# Mutating a minibinder against molybdenum cofactor guanylyltransferase

The target was molybdenum cofactor guanylyltransferase from Paracoccaceae.

Target sequence: MVSSRPPAVILAGGLSRRMGGGDKALKPLGSGTLLSHVIARLGAQVSSLALNINGDARRFDVNLPGLADSIPDHPGPLAGILAGMEWAAAAQADWIVTAACDTPFLPADLVVRLCARQEETGAPIVLAASGPGGKPVMHPTFGLWSTALAPALRRDITGGSRRIRDFAERAGLALAPFDGDPFFNVNTPEDLDEARRRLAEYTS

Starting minibinder: SEVEKLVDAYQKFVKGEMSEEEAVEIVARGLVKHGFKLIDKVMNRLLALSYKQISNFYKKVLEREEELAAQ

Backbone model:
């Protein structure tokens, strides 16, 4: 049972590829950045927020704790999730929410839906899914994870596991469905143009 | 519209024309009545208008909604 809002980690450590010569999370969107929109939307839904990053956190100019990977020799999203789980466990939280840094319009009910699905199923991991046109797509960077899984996750990463889905299926996975395409992510200059167009429409 | 009413409540709070508690109540009751699709639209509008410090306010909205739903 998730009885209070869990903490969350924003995963930016595995996003070392840059779009147009800089960190993707820092690309301007409106009066802020991709990352600032994620922080604003997610921060309300969680008890506390941290950023999993590689390198100097000061370059993001955000007032959040930065979490380095706790097993730096095994880069990837699972390493960032583990860092978040360990951070949350140190604060005595039983659950951690994960989110990507490139999804500026993530839903206002992300955490409510993840927690509700966990309660329904008893699963130790819930990942978001959605389906434009009715075909579901898993969004593995958006999830709710039991922090009790940290030792098992550490062993699997050290043993060579890299894919979120593979570990999650072994540990116990449920999917939380979302309508439409609320996890639109920005990967290309064309995606950034689309994000800017959407933002302009909202001011009308 | 309903979106405009909720956006207006937040704007009045920011300008000091309405208390935080009153604005939170208005938005929380909107959430109870209309669901999260309305709140997505409100958040989209507020963020597009450069109100980037909405997280603390919305957190209080969610807390208040839970109280209202338990009654």
């Amino acid at each position: 049972m998730v009885s209070s809002r869990p903490p969350a980690v924003i995963l930016a450590g595995g996003l070392s590829r840059r779009m147009g010569g800089g960190d993707k999370a820092l690309k301007p969107l409106g009066s802020g950045t991709l990352l600032s929109h994620v922080i604003a939307r997610l921060g309300a839904q969680v008890s506390s927020l941290a950023l999993n990053i590689n390198g100097d956190a000061r370059r993001f100019d955000v007032n959040l704790p930065g979490l380095a990977d706790s097993i730096p020799d095994h880069p990837g999203p699972l390493a960032g999730i583990l860092a978040g789980m360990e951070w949350a466990a140190a604060a005595q939280a039983d659950w951690i929410v994960t989110a990507a840094c490139d999804t500026p319009f993530l839903p206002a009910d992300l955490v409510v839906r993840l927690c509700a699905r966990q309660e329904e199923t008893g699963a130790p991991i819930v990942l978001a899914a959605s389906g434009p046109g009715g075909k579901p797509v898993m969004h593995p960077t958006f999830g709710l994870w039991s922090t009790a899984l940290a030792p098992a996750l550490r062993r699997d990463i050290t043993g060579g596991s890299r894919r979120i889905r593979d570990f999650a299926e072994r540990a116990g996975l449920a999917l939380a469905p979302f309508d439409g395409d609320p996890f639109f992510n920005v990967n290309t200059p064309e995606d950034l143009d689309e994000a800017r167009r959407r933002l302009a429409e909202y001011t009308s | 519209s309903e979106v405009e009413k909720l956006v207006d409540a937040y704007q009045k709070f920011v300008k000091g024309e309405m208390s935080e508690e009153e604005a939170v109540e208005i938005v929380a009751r909107g959430l109870v009545k209309h669901g999260f699709k309305l709140i997505d639209k409100v958040m989209n509008r507020l963020l597009a208008l450069s109100y980037k410090q909405i997280s603390n306010f919305y957190k209080k909205v969610l807390e208040r909604e839970e109280e209202l739903a338990a009654q």

Every structure and binding outcome here was predicted by computation, and none was measured.

## 1. D40S and L62Q

The first mutant combined D40S in helix 3 with L62Q in helix 4, and its predicted binding was much weaker than that of the starting design. Binder D40 had hydrogen-bonded to the backbone of target A108, close to the like charge of target D109. Binder L62 had rested against target R5 and Q45.

The mutant could not be placed reliably on the target, so its contacts were unknown. Serine may have been too short for the hydrogen bond, or glutamine a poor substitute for leucine's nonpolar surface, but the pair did not separate these possibilities. The starting sequence remained the working design.

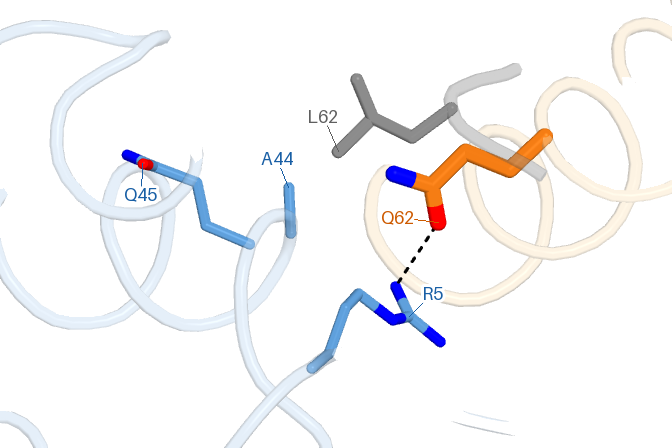
Binder L62Q beside target R5, A44 and Q45, with the old side chain in gray, the new one in orange and the target's residues in blue. These views use one predicted model apiece and draw its polar contacts as dashes; the text counts only contacts that most of the models share.

## 2. F36K

With F36K in helix 3, predicted affinity decreased sharply. The binder's phenylalanine had lain against target A108, D109 and V112, whereas the lysine mutant had no dependable binding position. A positive charge near target D109 might seem attractive, but a flexible lysine probably could not replace the broad packing face of a ring. The mutation was dropped.

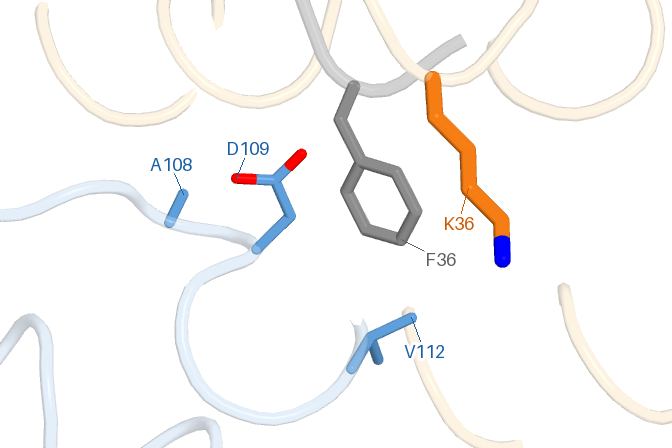
Binder F36K with target A108, D109 and V112.

## 3. D40G

D40G, made alone, gave a large predicted loss and was set aside. Glycine removed the side chain of the binder residue that had hydrogen-bonded to the backbone of target A108, and no convincing complex emerged. Relieving the repulsion from target D109 evidently did not compensate. Glycine also tends to destabilize helices, so the loss could have reflected a looser helix 3 as well as a missing bond.

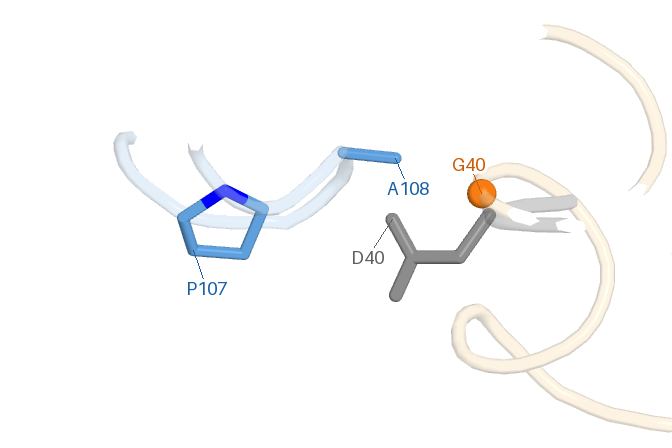
Binder D40G, overlaid on the working design's pose, near target P107 and A108.

## 4. N44V

The helix 3 mutation N44V made the modelled interaction much weaker. Binder N44 had done two jobs, hydrogen-bonding to target R41 and packing against target Y202. The mutant's placement was too uncertain to interpret, but valine's side chain cannot form hydrogen bonds, and its branching near the backbone suits helices poorly. Either property could have contributed, and the working design kept N44.

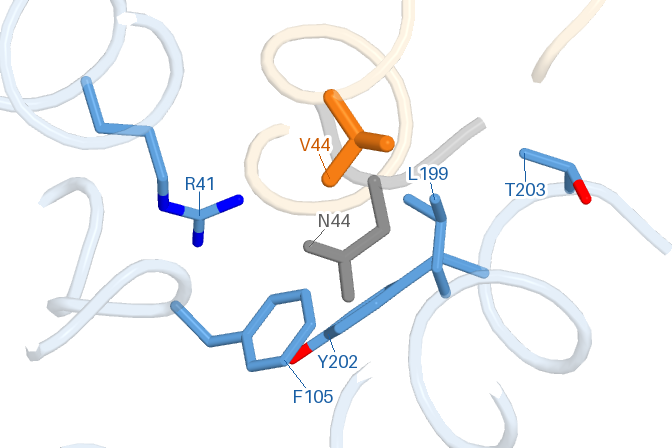
Binder N44V among target R41, F105, L199, Y202 and T203.

## 5. F36Y

F36Y was predicted to strengthen binding greatly. Like the phenylalanine before it, binder Y36 lay against target A108 and D109, although it no longer met target V112. Elsewhere on helix 3, binder I39 gained contact with target A108, and binder L47 with target A40.

Tyrosine kept the ring that lysine had lacked and added a hydroxyl, which may have suited the polar surroundings of target D109. The other new contacts suggested that the helix had also settled more favorably. This mutant became the working design.

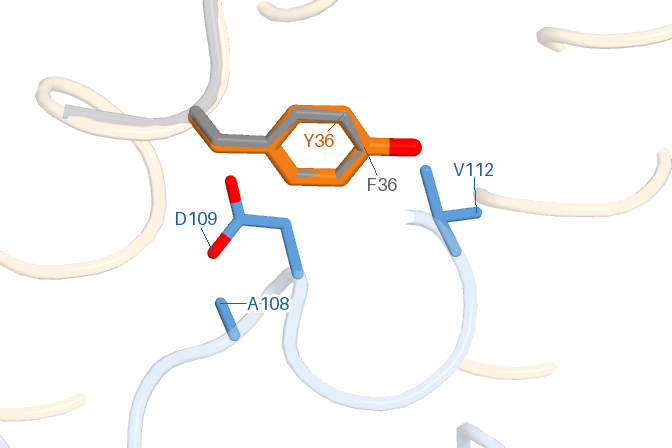
Binder F36Y with target A108, D109 and V112.

## 6. K33E and N44S

When K33E in helix 2 was paired with N44S, predicted affinity decreased steeply. Binder position 33 made no consistent target contact with either side chain, while binder S44 retained the hydrogen bond to target R41 and the packing against target Y202.

The differences lay nearby. Binder D40 gained a salt bridge to target R41, but binder I39, R45 and A48 lost their packing against target A108, T203 and Y202, respectively. The shorter serine may have kept its partners only by shifting helix 3, although an effect of the charge reversal at binder position 33 could not be excluded. Neither mutation was kept.

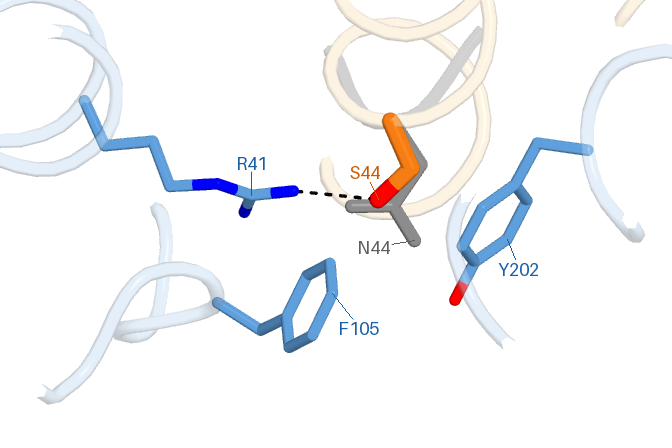
Binder N44S beside target R41, F105 and Y202.

## 7. K52F

K52F, in the loop between helices 3 and 4, produced a predicted gain. Binder K52 had touched target S31 and hydrogen-bonded to its backbone. The phenylalanine instead lay across target G32, S36 and H37, where a loop leads into a helix.

Covering that surface with a ring apparently outweighed both the lost hydrogen bond and the lost packing of binder R45 and A48 against target T203 and Y202. F52 joined Y36 in the working design.

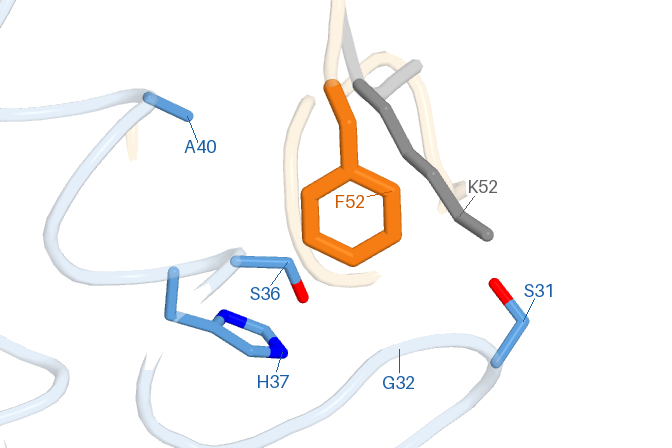
Binder K52F with target S31, G32, S36, H37 and A40.

## 8. N44L

With N44L, predicted binding was far weaker. The leucine packed against target R41, F105 and Y202 but gave up asparagine's hydrogen bond to the arginine. Binder D40 formed a salt bridge to target R41 and was no longer close to target D109, while binder Y36 and I39 both lost contact with target A108.

New packing by binder R45 against target Y202 and binder S55 against target A40 did not make up the difference. One reading was that target R41 needed a polar partner, and that finding another disturbed the contacts around target A108. The mutation was discarded.

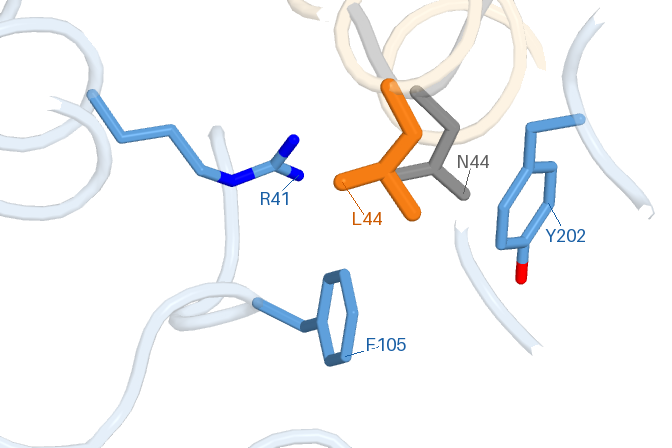
Binder N44L beside target R41, F105 and Y202.

## 9. N44V and I54Q

The mutant carrying N44V and I54Q showed a large predicted loss. Beforehand, binder N44 had engaged target R41 and Y202, while binder I54 in helix 4 had only grazed target A40. Afterward, no reliable arrangement of the complex was found. N44V alone had been very costly in an earlier background, making it the likelier cause, though the effect of I54Q remained unknown. The working design was unchanged.

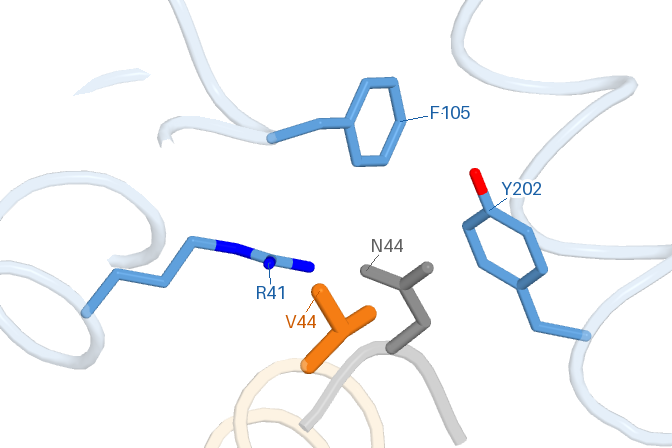
Binder N44V, overlaid on the working design's pose, near target R41, F105 and Y202.

## 10. Y58F and L62F

Y58F and L62F were made together in helix 4, and the modelled interaction got stronger. Binder Y58 had packed against target A44 and A108 and hydrogen-bonded to the latter's backbone. Binder F58, lacking the hydroxyl, merely brushed target A44. Meanwhile, binder position 62 exchanged its contacts with target R5 and Q45 for packing against target A44.

Binder I54 also settled against target A40, and binder D40 was no longer near the like charge of target D109. Binder M43 and S55 lost their packing against target R41 and A44, respectively. Nonpolar cover over the target's alanines may have repaid these losses, but neither mutation could be credited alone. Both were carried forward.

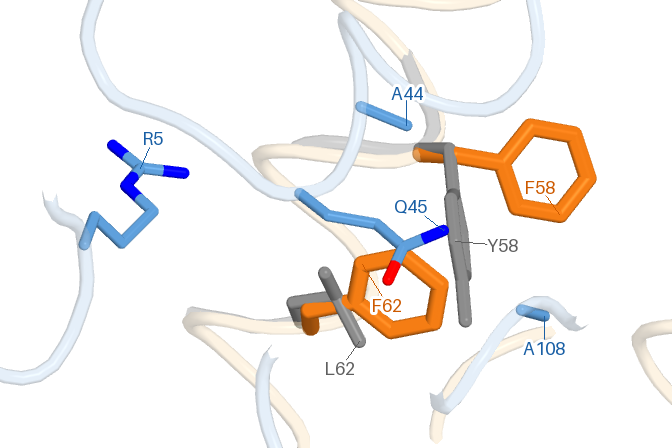
Binder Y58F and L62F with target R5, A44, Q45 and A108.

## 11. A48V

A48V in helix 3 was predicted to weaken binding severely. Binder A48 had sat against target L199 and Y202, and valine kept those partners while also reaching target T203. The contacts alone did not explain the loss. Alanine may already have filled the available space, so that a branched side chain crowded the target's helix or strained its own. The working design retained A48.

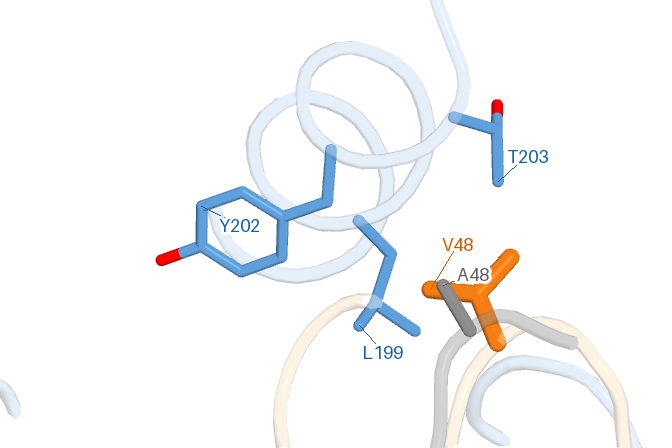
Binder A48V beside target L199, Y202 and T203.

## 12. E65A

E65A left predicted affinity essentially unchanged. Neither glutamate nor alanine at this helix 4 position made a lasting contact with the target. Both residues are comfortable in helices, so the exchange probably disturbed little. With no advantage to offer, it was not adopted.

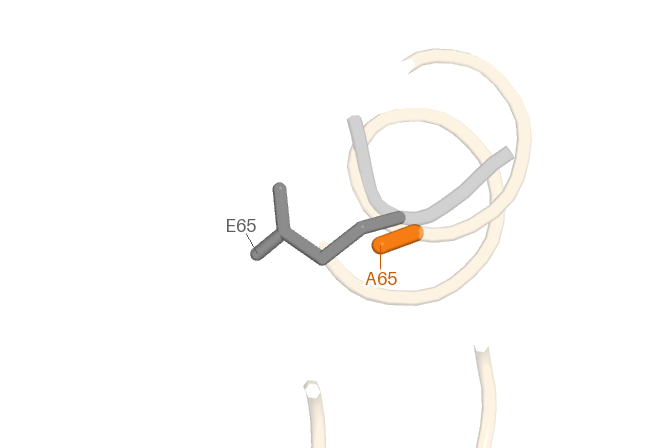
Binder E65A, with no target residue near enough to draw.

## 13. N44D

After N44D, the modelled interaction was about as strong as before. Aspartate preserved the packing against target Y202 and turned the hydrogen bond with target R41 into a salt bridge.

Unlike valine, leucine or serine, aspartate closely matches asparagine in both shape and polar reach, which probably explained why it was tolerated. The added charge brought no clear benefit, perhaps because a carboxylate costs more to remove from water. N44 stayed in the working design.

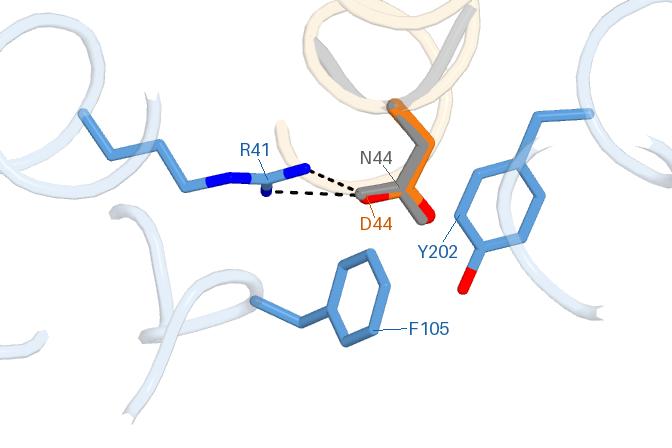
Binder N44D beside target R41, F105 and Y202.

## 14. E63G

The helix 4 mutation E63G brought neither a clear predicted gain nor a loss. Binder E63 had formed a salt bridge with target R5, and glycine made no regular contact in its place. Salt bridges exposed to water often contribute little net stability, which may have been the case here. The mutation was not carried forward.

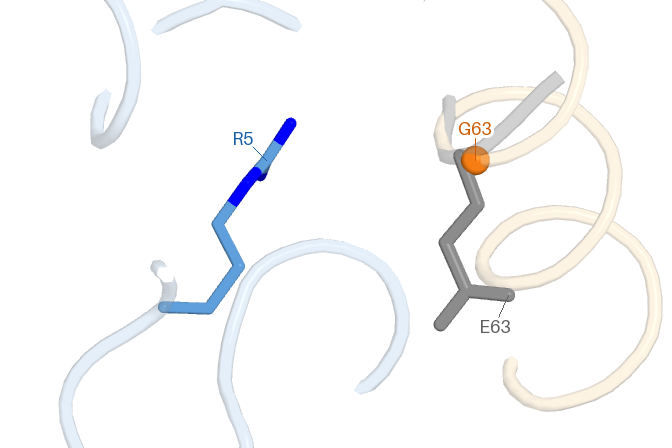
Binder E63G with target R5.

## 15. M43E

M43E in helix 3 caused a large decrease in predicted affinity. Binder M43 had rested against target A108, and the glutamate mutant yielded no trustworthy bound structure. The likely difficulty was placing a charge where a nonpolar side chain had packed, possibly compounded by repulsion from binder D40 one helical turn away. Methionine was retained.

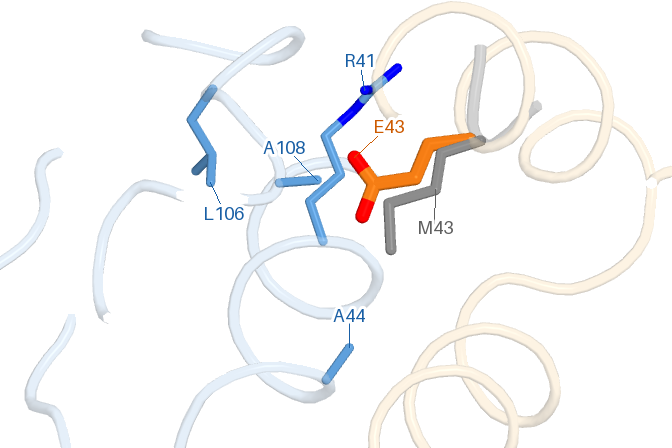
Binder M43E, overlaid on the working design's pose, near target R41, A44, L106 and A108.

## 16. L31Q and V42A

With L31Q in helix 2 and V42A in helix 3, predicted binding stayed roughly level. Neither binder position consistently touched the target before or after mutation. Removing nonpolar bulk can affect a small protein's own stability, which this comparison did not establish. The working design kept both original residues.

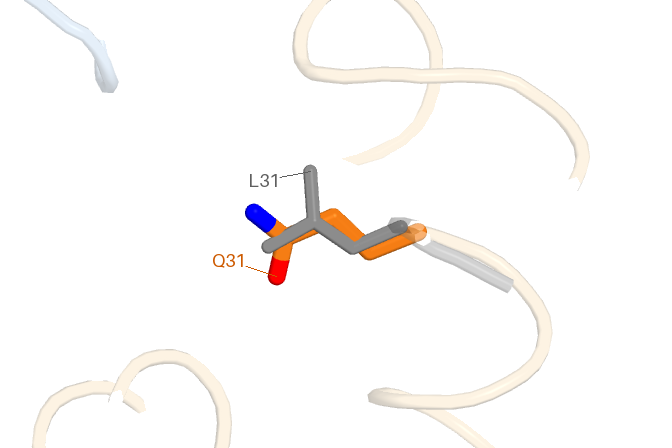
Binder L31Q, with no target residue close enough to be shown.

## 17. M43F and R45I

Combining M43F with R45I made little difference to predicted affinity. Binder F43 kept methionine's contact with target A108 and added one with target R41. Binder R45 had hydrogen-bonded to the backbone of target Y202 and S204 and touched target T203, whereas isoleucine simply leaned against target Y202. Binder S55 also traded a backbone hydrogen bond from target I39 to target A44.

The two mutations may each have been neutral, or extra packing may have offset the lost hydrogen bonds. Neither was adopted.

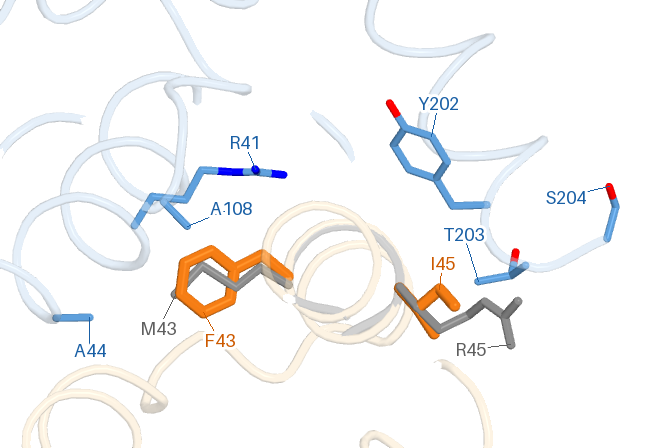
Binder M43F and R45I with target R41, A44, A108, Y202, T203 and S204.

## The best design and what the predictions favored

The best design overall was mutant 10, which carried F36Y, K52F, Y58F and L62F. Its predicted binding was much stronger than that of the starting design, and its interface was modelled with confidence.

Final sequence: SEVEKLVDAYQKFVKGEMSEEEAVEIVARGLVKHGYKLIDKVMNRLLALSYFQISNFFKKVFEREEELAAQ

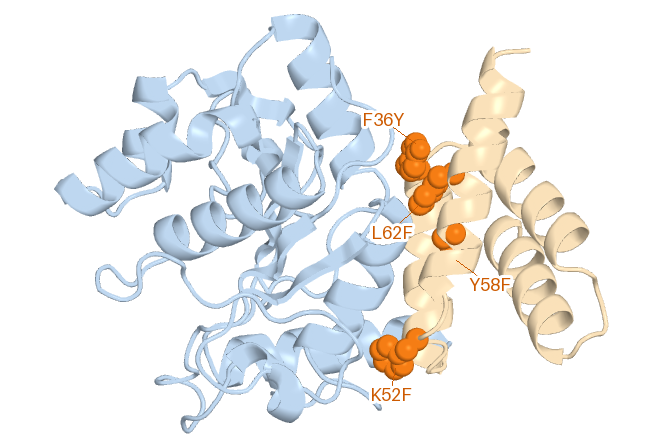
The whole final complex, with the target in pale blue, the binder in pale orange and the side chains that differ from the start as orange spheres.

Binder helix 3 carried much of the interface. Around target A108 and D109, the predictions favored an aromatic residue at binder position 36, especially tyrosine, alongside the nonpolar binder residues I39 and M43 and a hydrogen bond from binder D40 to the target backbone. Binder position 44 did best with asparagine or aspartate, either of which could bond to target R41 while resting on target Y202. At binder position 48, a small alanine was preferred against target L199 and Y202.

Beyond that helix, the predictions favored phenylalanine at binder position 52, over target G32, S36 and H37. They also favored the binder pair F58 and F62 near target A44. Binder S50, S55 and K59 supplied further hydrogen bonds, but their importance was untested. The salt bridge from binder E63 appeared dispensable.

The changes to avoid in the binder, on these predictions, were lysine at 36, glycine at 40, glutamate at 43, nonpolar residues at 44 and valine's extra bulk at 48.